# Reading a nanobody interface with an ADF-H domain protein

The target is an ADF-H (actin-depolymerizing factor homology) domain-containing protein from the yeast family Pichiaceae.

Target sequence: MSQSICKIPSTTKQQLRKFRLTPIKQSTTTIPTQLYKIDKEQELQLDESLDLENFDDLAEELPDNSPCYILMNYGYTKPDGRFVSPLVGIYWRPDTARGEAKMLYAGAVELFKKEVGCNMWLECSDEDEIPDLKAEIEK

Starting nanobody sequence: EVQLVESGGGLVQPGRSLTLSCAASGFPVNTVIMGWYRQAPGKQRELVAAIDGDGPHYADSVKGRFTISRDNAKNSIYLQMNSLRPEDTALYYCAALDVRTGNLYWGQGTQVTVSS

Predicted starting complex, target first:
Amino acid sequence: MSQSICKIPSTTKQQLRKFRLTPIKQSTTTIPTQLYKIDKEQELQLDESLDLENFDDLAEELPDNSPCYILMNYGYTKPDGRFVSPLVGIYWRPDTARGEAKMLYAGAVELFKKEVGCNMWLECSDEDEIPDLKAEIEK
Amino acid sequence: EVQLVESGGGLVQPGRSLTLSCAASGFPVNTVIMGWYRQAPGKQRELVAAIDGDGPHYADSVKGRFTISRDNAKNSIYLQMNSLRPEDTALYYCAALDVRTGNLYWGQGTQVTVSS
């Protein structure tokens, strides 16, 4: 029996599919970003859709005392001139989150990863790590 | 090696009490977040109670009836379940979260059945 700590409603699955399939062009100047939460019914929900001006602005959007899952369509130009737009998942898990929330999100993270099918998966527990995430994505 | 072994489940009548135990090995229980989850047939697994350095936390459905506790000397956690109801019938799992790695470990579960 697979572990089933949270459900992904069909509406959330549709939102994820739409985000994953939306192309990012080289002319795009912002970073499409979505934050996901687990609600009181233990269902995964889209919380916010954002268009970040730069990667570092993500730090201002992270909840101080709660985990969340972040999905980014990060377009950038590699040093060899190729434009790429990996779908990046980020698991925000701050130490200041309540213990029950930490356990809930830890128990659901594999379900989210499987549903989304990210090109990259990263974790972050402190806003000071945000520059390191950017470097890891562009590596 | 991390192991979590639950015990104390059984068949009880409504209104009665049970104490579940979870013995941990491979790590000190006071260095991680420990918790109890339950899964009723046909339902998803839900958090019942958790305990960390800031103390216990409970699901709304069990507040005032259930108490989670930790015994560092025995490297164990417990769930005291009072005023049991038929809707508390479930397979109860012990869980441990290592916050440094994000790894979540599960026990095999112990069945609690509340029926008259």

The site centres on a helical stretch of the target from Gly99 to Gly107, bordered by its N-terminal residues and by Glu41, Gln42, Arg93, Arg98 and Glu123. The binder meets it with its three CDR loops and part of its framework. Numbering is sequential along each chain and follows no antibody scheme.

Every structure and every effect on binding here is a computational prediction, and none has been measured. Each variant is made from, and compared with, the best design so far, called the parent.

## 1. V99T

Binder Val99, in CDR3, hydrogen-bonds through its backbone to target Arg93. When you put V99T into the binder, predicted affinity holds about level, and the parent stays. Thr99 makes the same bond, as you might expect of a main-chain contact, although binder Asp52 loses its hydrogen bond to the backbone of target Gly99.

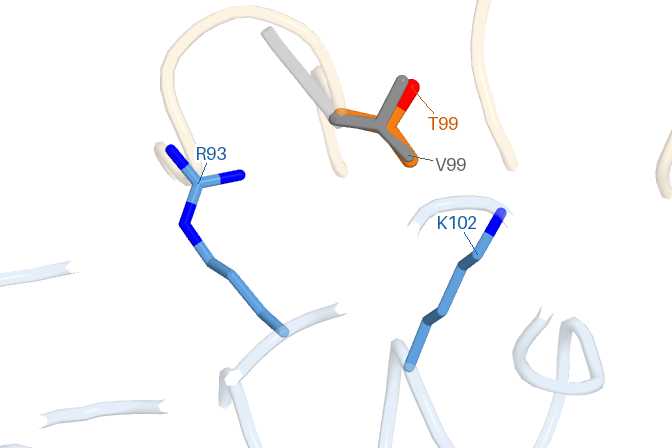
V99T beside target Arg93 and Lys102, with the old side chain gray, the new one orange and target residues blue. Each close-up shows one of several predicted models, with close polar atoms joined by dashes; the text counts only contacts that most of the models share.

## 2. M34E, D52N and T101V

Binder Met34 grazes target Met103, Asp52 hydrogen-bonds to the backbone of target Gly99, and Thr101 brushes target Arg93 and Glu123. Following M34E, D52N and T101V, the target is predicted to be bound far worse than by the parent. No reliable pose emerges. Position 34 usually points into a nanobody's core, where a charge would be costly, but any of these replacements could contribute.

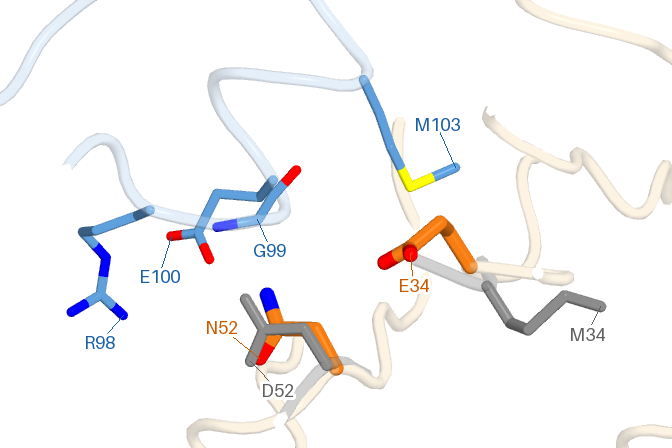
D52N and M34E with target Arg98, Gly99, Glu100 and Met103.

## 3. L97T

Binder Leu97, in CDR3, rests against Lys102, Met103 and Ala106 of the target helix. Carrying L97T, the binder is predicted to be far weaker than the parent, and it cannot be placed with confidence. Threonine is shorter, more polar and branched near the backbone, so it probably cannot cover the nonpolar surface that leucine reaches.

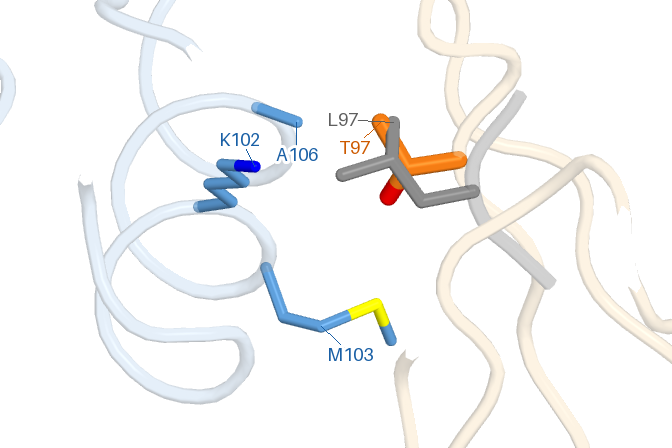
L97T with target Lys102, Met103 and Ala106.

## 4. H57S

Binder His57, in CDR2, lies against target Glu100 and hydrogen-bonds to it. When you put H57S into the binder, computed affinity rises, and this variant becomes the parent.

Ser57 still touches Glu100, without the hydrogen bond. Binder Leu47 gains packing against target Met103 and Leu104, while binder Gln44 and Arg45 lose their hydrogen bonds to target Gln42. The smaller side chain may let the framework settle closer to the helix.

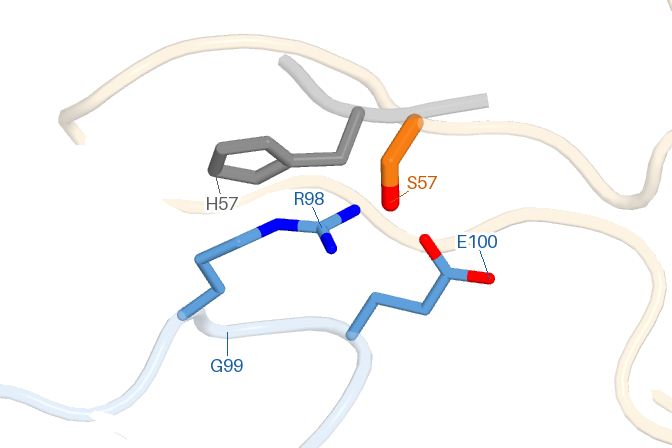
H57S with target Arg98, Gly99 and Glu100.

## 5. V99T

In the new parent, binder Val99 still bonds through its backbone to target Arg93. Following V99T, the target is expected to be bound about as well as before, so the replacement is not kept. Thr99 preserves the bond, and its added hydroxyl appears to bring nothing.

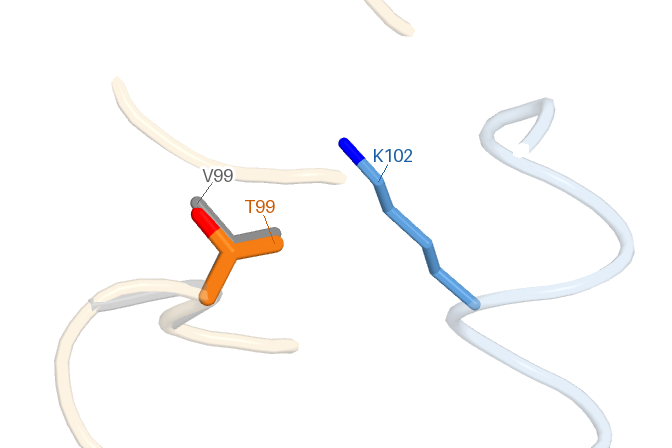
V99T with target Lys102.

## 6. Y58R

Binder Tyr58, in CDR2, makes only glancing contact with target Glu100. Carrying Y58R, the binder is predicted to be little different from the parent, which stays. Arg58 is just as peripheral, and binder Ser57 loses its packing against Glu100. An opposite charge nearby does not guarantee a salt bridge, because the groups must also meet.

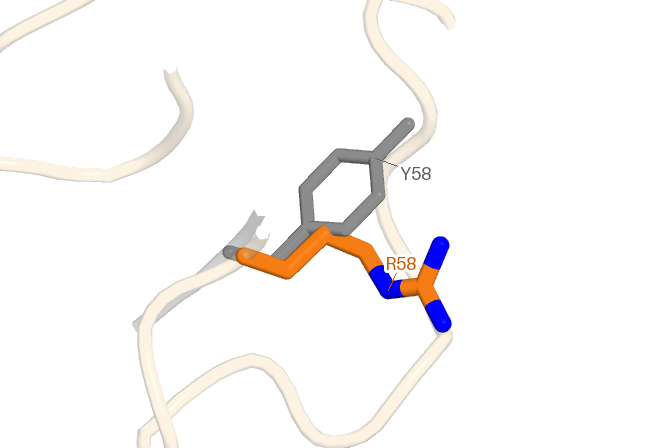
Y58R on the binder, with no target residue near enough to draw.

## 7. R100D

Binder Arg100, in CDR3, only skims target Arg93 in this parent. When you put R100D into the binder, modelled affinity holds, and the parent is retained. Asp100 forms a backbone hydrogen bond to Arg93, while binder Gln44 loses its packing against target Cys6. Tolerance of a full charge reversal suggests that this side chain contributes little.

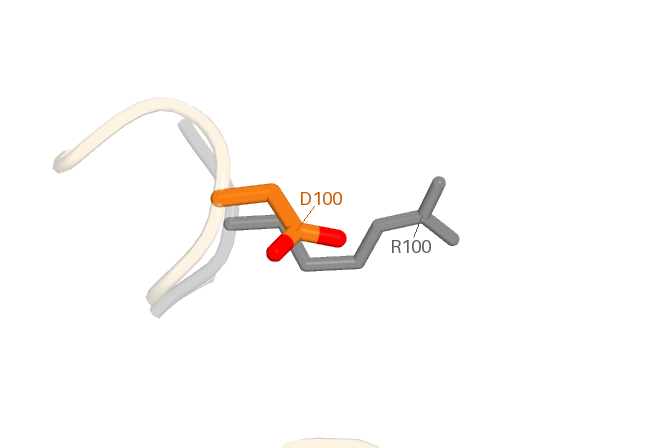
R100D on the binder, with no target residue near enough to draw.

## 8. V99S

This replacement shrinks binder Val99, whose backbone bonds to target Arg93. Following V99S, the target is predicted to be bound about as well as by the parent, so valine remains. Serine keeps the bond just as threonine does, which suggests that the main chain does the work here.

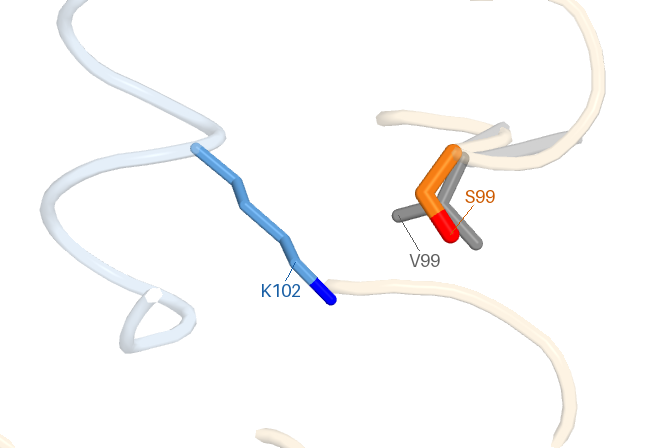
V99S with target Lys102.

## 9. I33L, A95F and L97Y

Binder Ile33, in CDR1, sits against target Gly99, Lys102 and Met103. Binder Ala95 grazes Met103, and Leu97 covers target Lys102, Met103 and Ala106. Carrying I33L, A95F and L97Y, the binder is expected to be far weaker than the parent. It has no dependable pose. The aromatic rings may overcrowd the space around Met103, though no single replacement can be blamed.

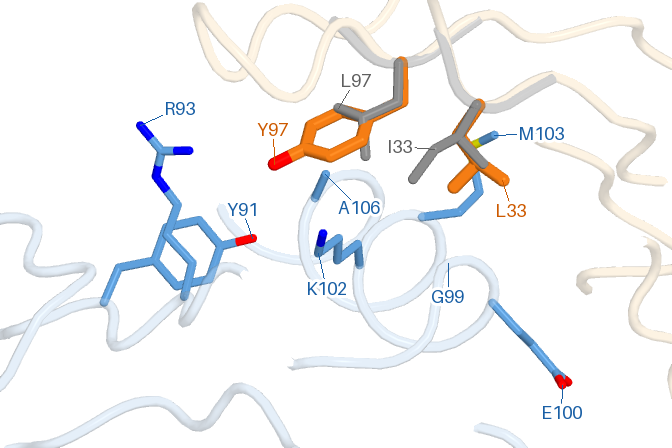
L97Y and I33L laid onto the parent's pose, with target residues including Gly99, Lys102, Met103 and Ala106.

## 10. T101E

Binder Thr101, in CDR3, lightly touches target Arg93. When you put T101E into the binder, predicted affinity falls sharply. Glu101 makes no lasting contact with the target, and losing so light a touch does not explain the drop. Repulsion from nearby target Glu123 or a change in loop shape is possible.

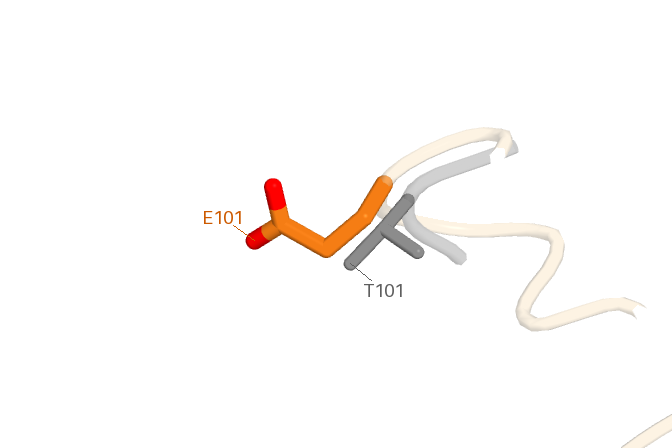
T101E on the binder, with no target residue near enough to draw.

## 11. Y58L, L97D and L104D

Binder Tyr58 brushes target Glu100, and Leu97 lies against target Lys102, Met103 and Ala106. The binder's Leu104 skims target Met103, Ala106 and Gly107. Following Y58L, L97D and L104D, the target is computed to be bound far worse than by the parent. No trustworthy complex results. Burying carboxylates against a largely nonpolar surface strips them of water with little in return, a plausible cause within this combination.

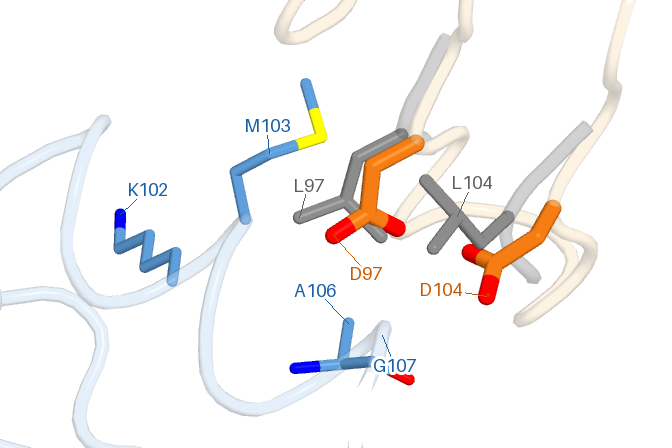
L97D and L104D laid onto the parent's pose, with target Lys102, Met103, Ala106 and Gly107.

## 12. G55H, S57H and V99T

Binder Gly55 has no stable target contact, Ser57 touches target Glu100, and Val99 bonds through its backbone to target Arg93. Carrying G55H, S57H and V99T, the binder is predicted to be stronger than the parent, and all three replacements go forward.

The restored His57 packs against Glu100 and hydrogen-bonds to it again, Thr99 keeps the backbone bond, and binder Asp52 gains packing against target Gly99. This design differs from variant 1 only by G55H, which points indirectly to His55. That residue has no stable target contact either, so it may act by reshaping CDR2.

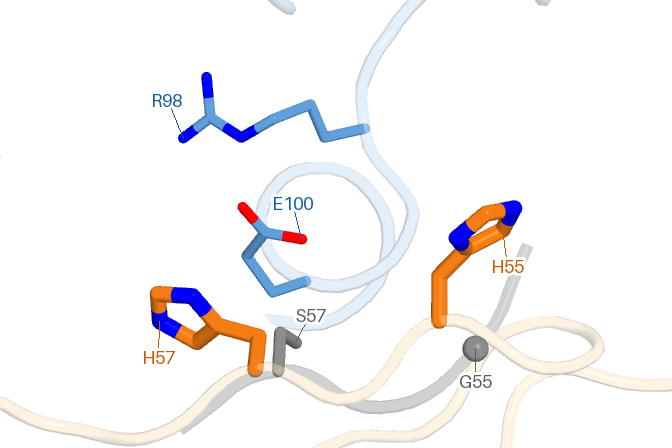
S57H and G55H with target Arg98 and Glu100.

## 13. A50Y

Binder Ala50, in CDR2, has only a methyl side chain and rests against target Glu100. When you put A50Y into the binder, predicted affinity rises, making this the new parent.

Tyr50 lies against target Gly99, Glu100 and Met103 and hydrogen-bonds to the backbone of Gly99 and Glu100. Its ring probably fills space that alanine leaves open, while its hydroxyl suits the exposed main chain. Elsewhere, binder Arg45 regains its backbone bond to target Gln42. There are costs too: binder Ile33 loses packing against target Gly99 and Lys102, and binder Tyr37 loses a hydrogen bond to the Met103 backbone.

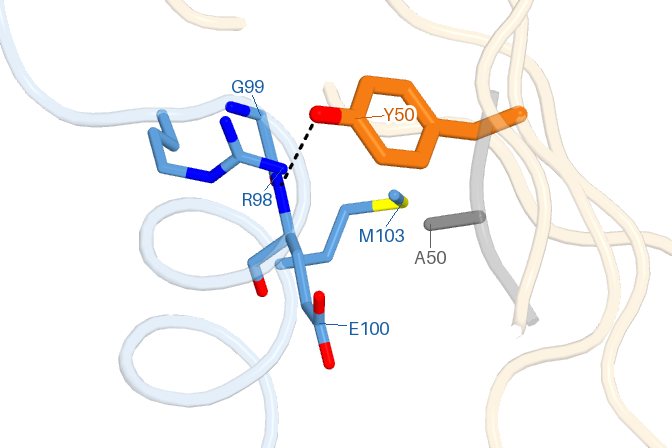
A50Y with target Arg98, Gly99, Glu100 and Met103.

## 14. L97I

Binder Leu97 now lies against target Lys102 and Met103. Following L97I, the target is expected to be bound worse than by the parent. Ile97 touches the same residues, but binder Thr99 loses its backbone bond to target Arg93. Isoleucine, like threonine, branches next to the main chain and may nudge CDR3 out of position. Shape seems to matter here as well as hydrophobicity.

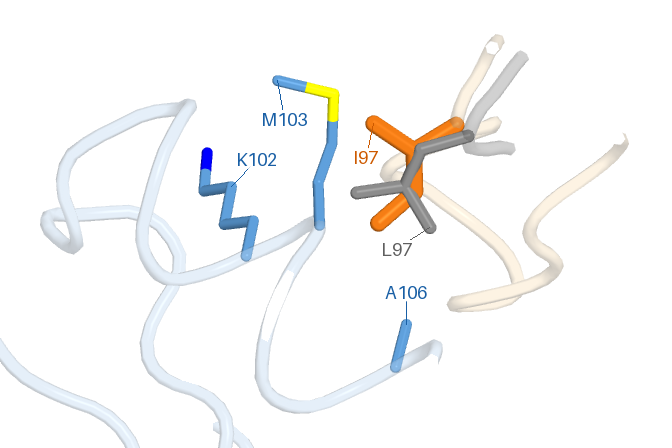
L97I with target Lys102, Met103 and Ala106.

## 15. I33F, R100K and Y105W

Binder Ile33 contacts target Met103, Arg100 bonds through its backbone to target Arg93, and binder Tyr105 has no consistent partner on the target. Carrying I33F, R100K and Y105W, the binder is modelled as far weaker than the parent. Phe33 meets target Gly99 and Lys102 instead of Met103, Lys100 only grazes Arg93, and Trp105 remains unengaged. A poor fit of the ring at position 33 is plausible, but the replacements cannot be separated.

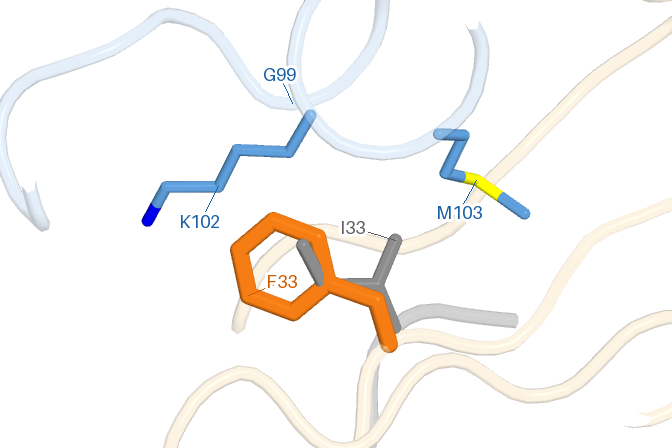
I33F with target Gly99, Lys102 and Met103.

## 16. D52S, L97D and R100E

Binder Asp52 has no lasting target contact in this parent, Leu97 covers target Lys102 and Met103, and Arg100 makes its backbone bond to target Arg93. When you put D52S, L97D and R100E into the binder, computed affinity falls steeply. The pose becomes uncertain. Asp97 is the leading suspect, since every variant that replaces this leucine fares worse, although it is not tested alone.

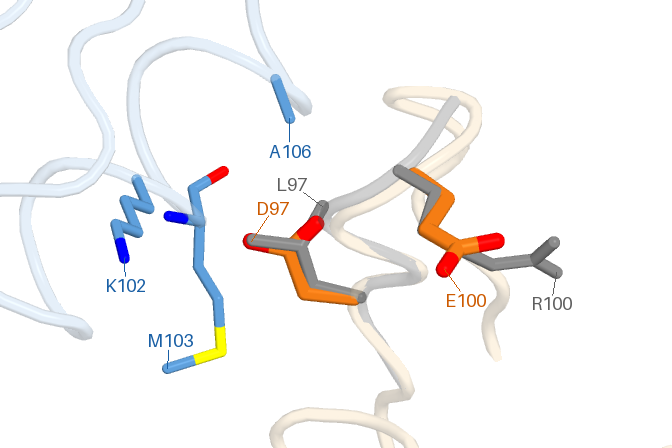
L97D and R100E laid onto the parent's pose, with target Lys102, Met103 and Ala106.

## 17. I33V, Y50A and D52S

Binder Ile33 touches target Met103, Tyr50 spans target Gly99, Glu100 and Met103, and binder Asp52 has no firm partner. Following I33V, Y50A and D52S, the target is predicted to be bound far worse than by the parent. No convincing pose is found. Removing the tyrosine presumably gives back its gain, but earlier parents dock with Ala50, so I33V, D52S or both probably add to the loss.

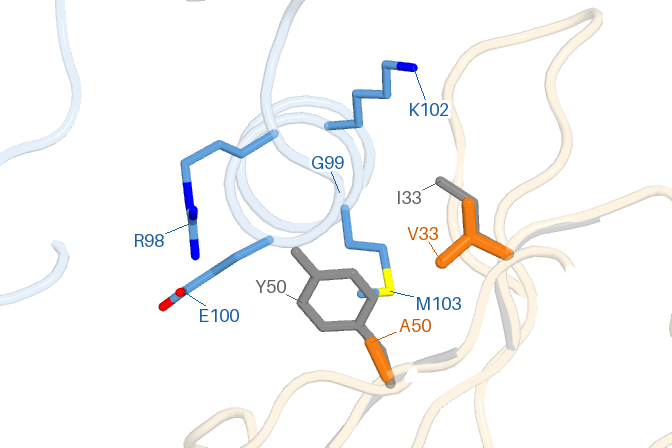
I33V and Y50A laid onto the parent's pose, with target Arg98, Gly99, Glu100, Lys102 and Met103.

## What this target wants

The best design is variant 13, which differs from the start by A50Y, G55H and V99T. It is predicted to bind far better than the start, and its interface is modelled with confidence.

Final sequence: EVQLVESGGGLVQPGRSLTLSCAASGFPVNTVIMGWYRQAPGKQRELVAYIDGDHPHYADSVKGRFTISRDNAKNSIYLQMNSLRPEDTALYYCAALDTRTGNLYWGQGTQVTVSS

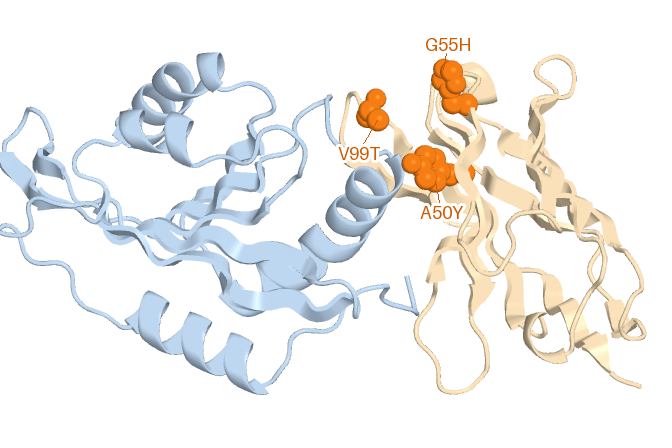
The whole final complex, with the target pale blue, the binder pale orange and the side chains that differ from the start as orange spheres.

The predictions favor a close-fitting nonpolar surface around target Met103, supplied by binder Ile33, Tyr37, Tyr50, Leu97 and Leu104. The clearest preferences are leucine at position 97 and tyrosine at position 50, which combines packing with hydrogen bonds to the target backbone. Keeping Ile33 and Leu104 also looks prudent, though that evidence comes from combined replacements.

The binder's framework extends the interface, with Gln39, Gln44, Arg45 and Trp106 against the target's N-terminal segment and Leu47 against target Glu100. These positions are not varied. Binder positions 99 and 100 hold target Arg93 through their backbones and allow more freedom: valine, threonine or serine at 99, and arginine or aspartate at 100. In CDR2, histidines at 55 and 57 feature in the best design, although serine is preferred at 57 in the starting background.

The predictions argue against polar or beta-branched residues at binder position 97 and against glutamate at 101. Less directly, they also disfavor acidic side chains facing the nonpolar part of the target helix and added aromatic bulk at binder positions 33, 95 and 97.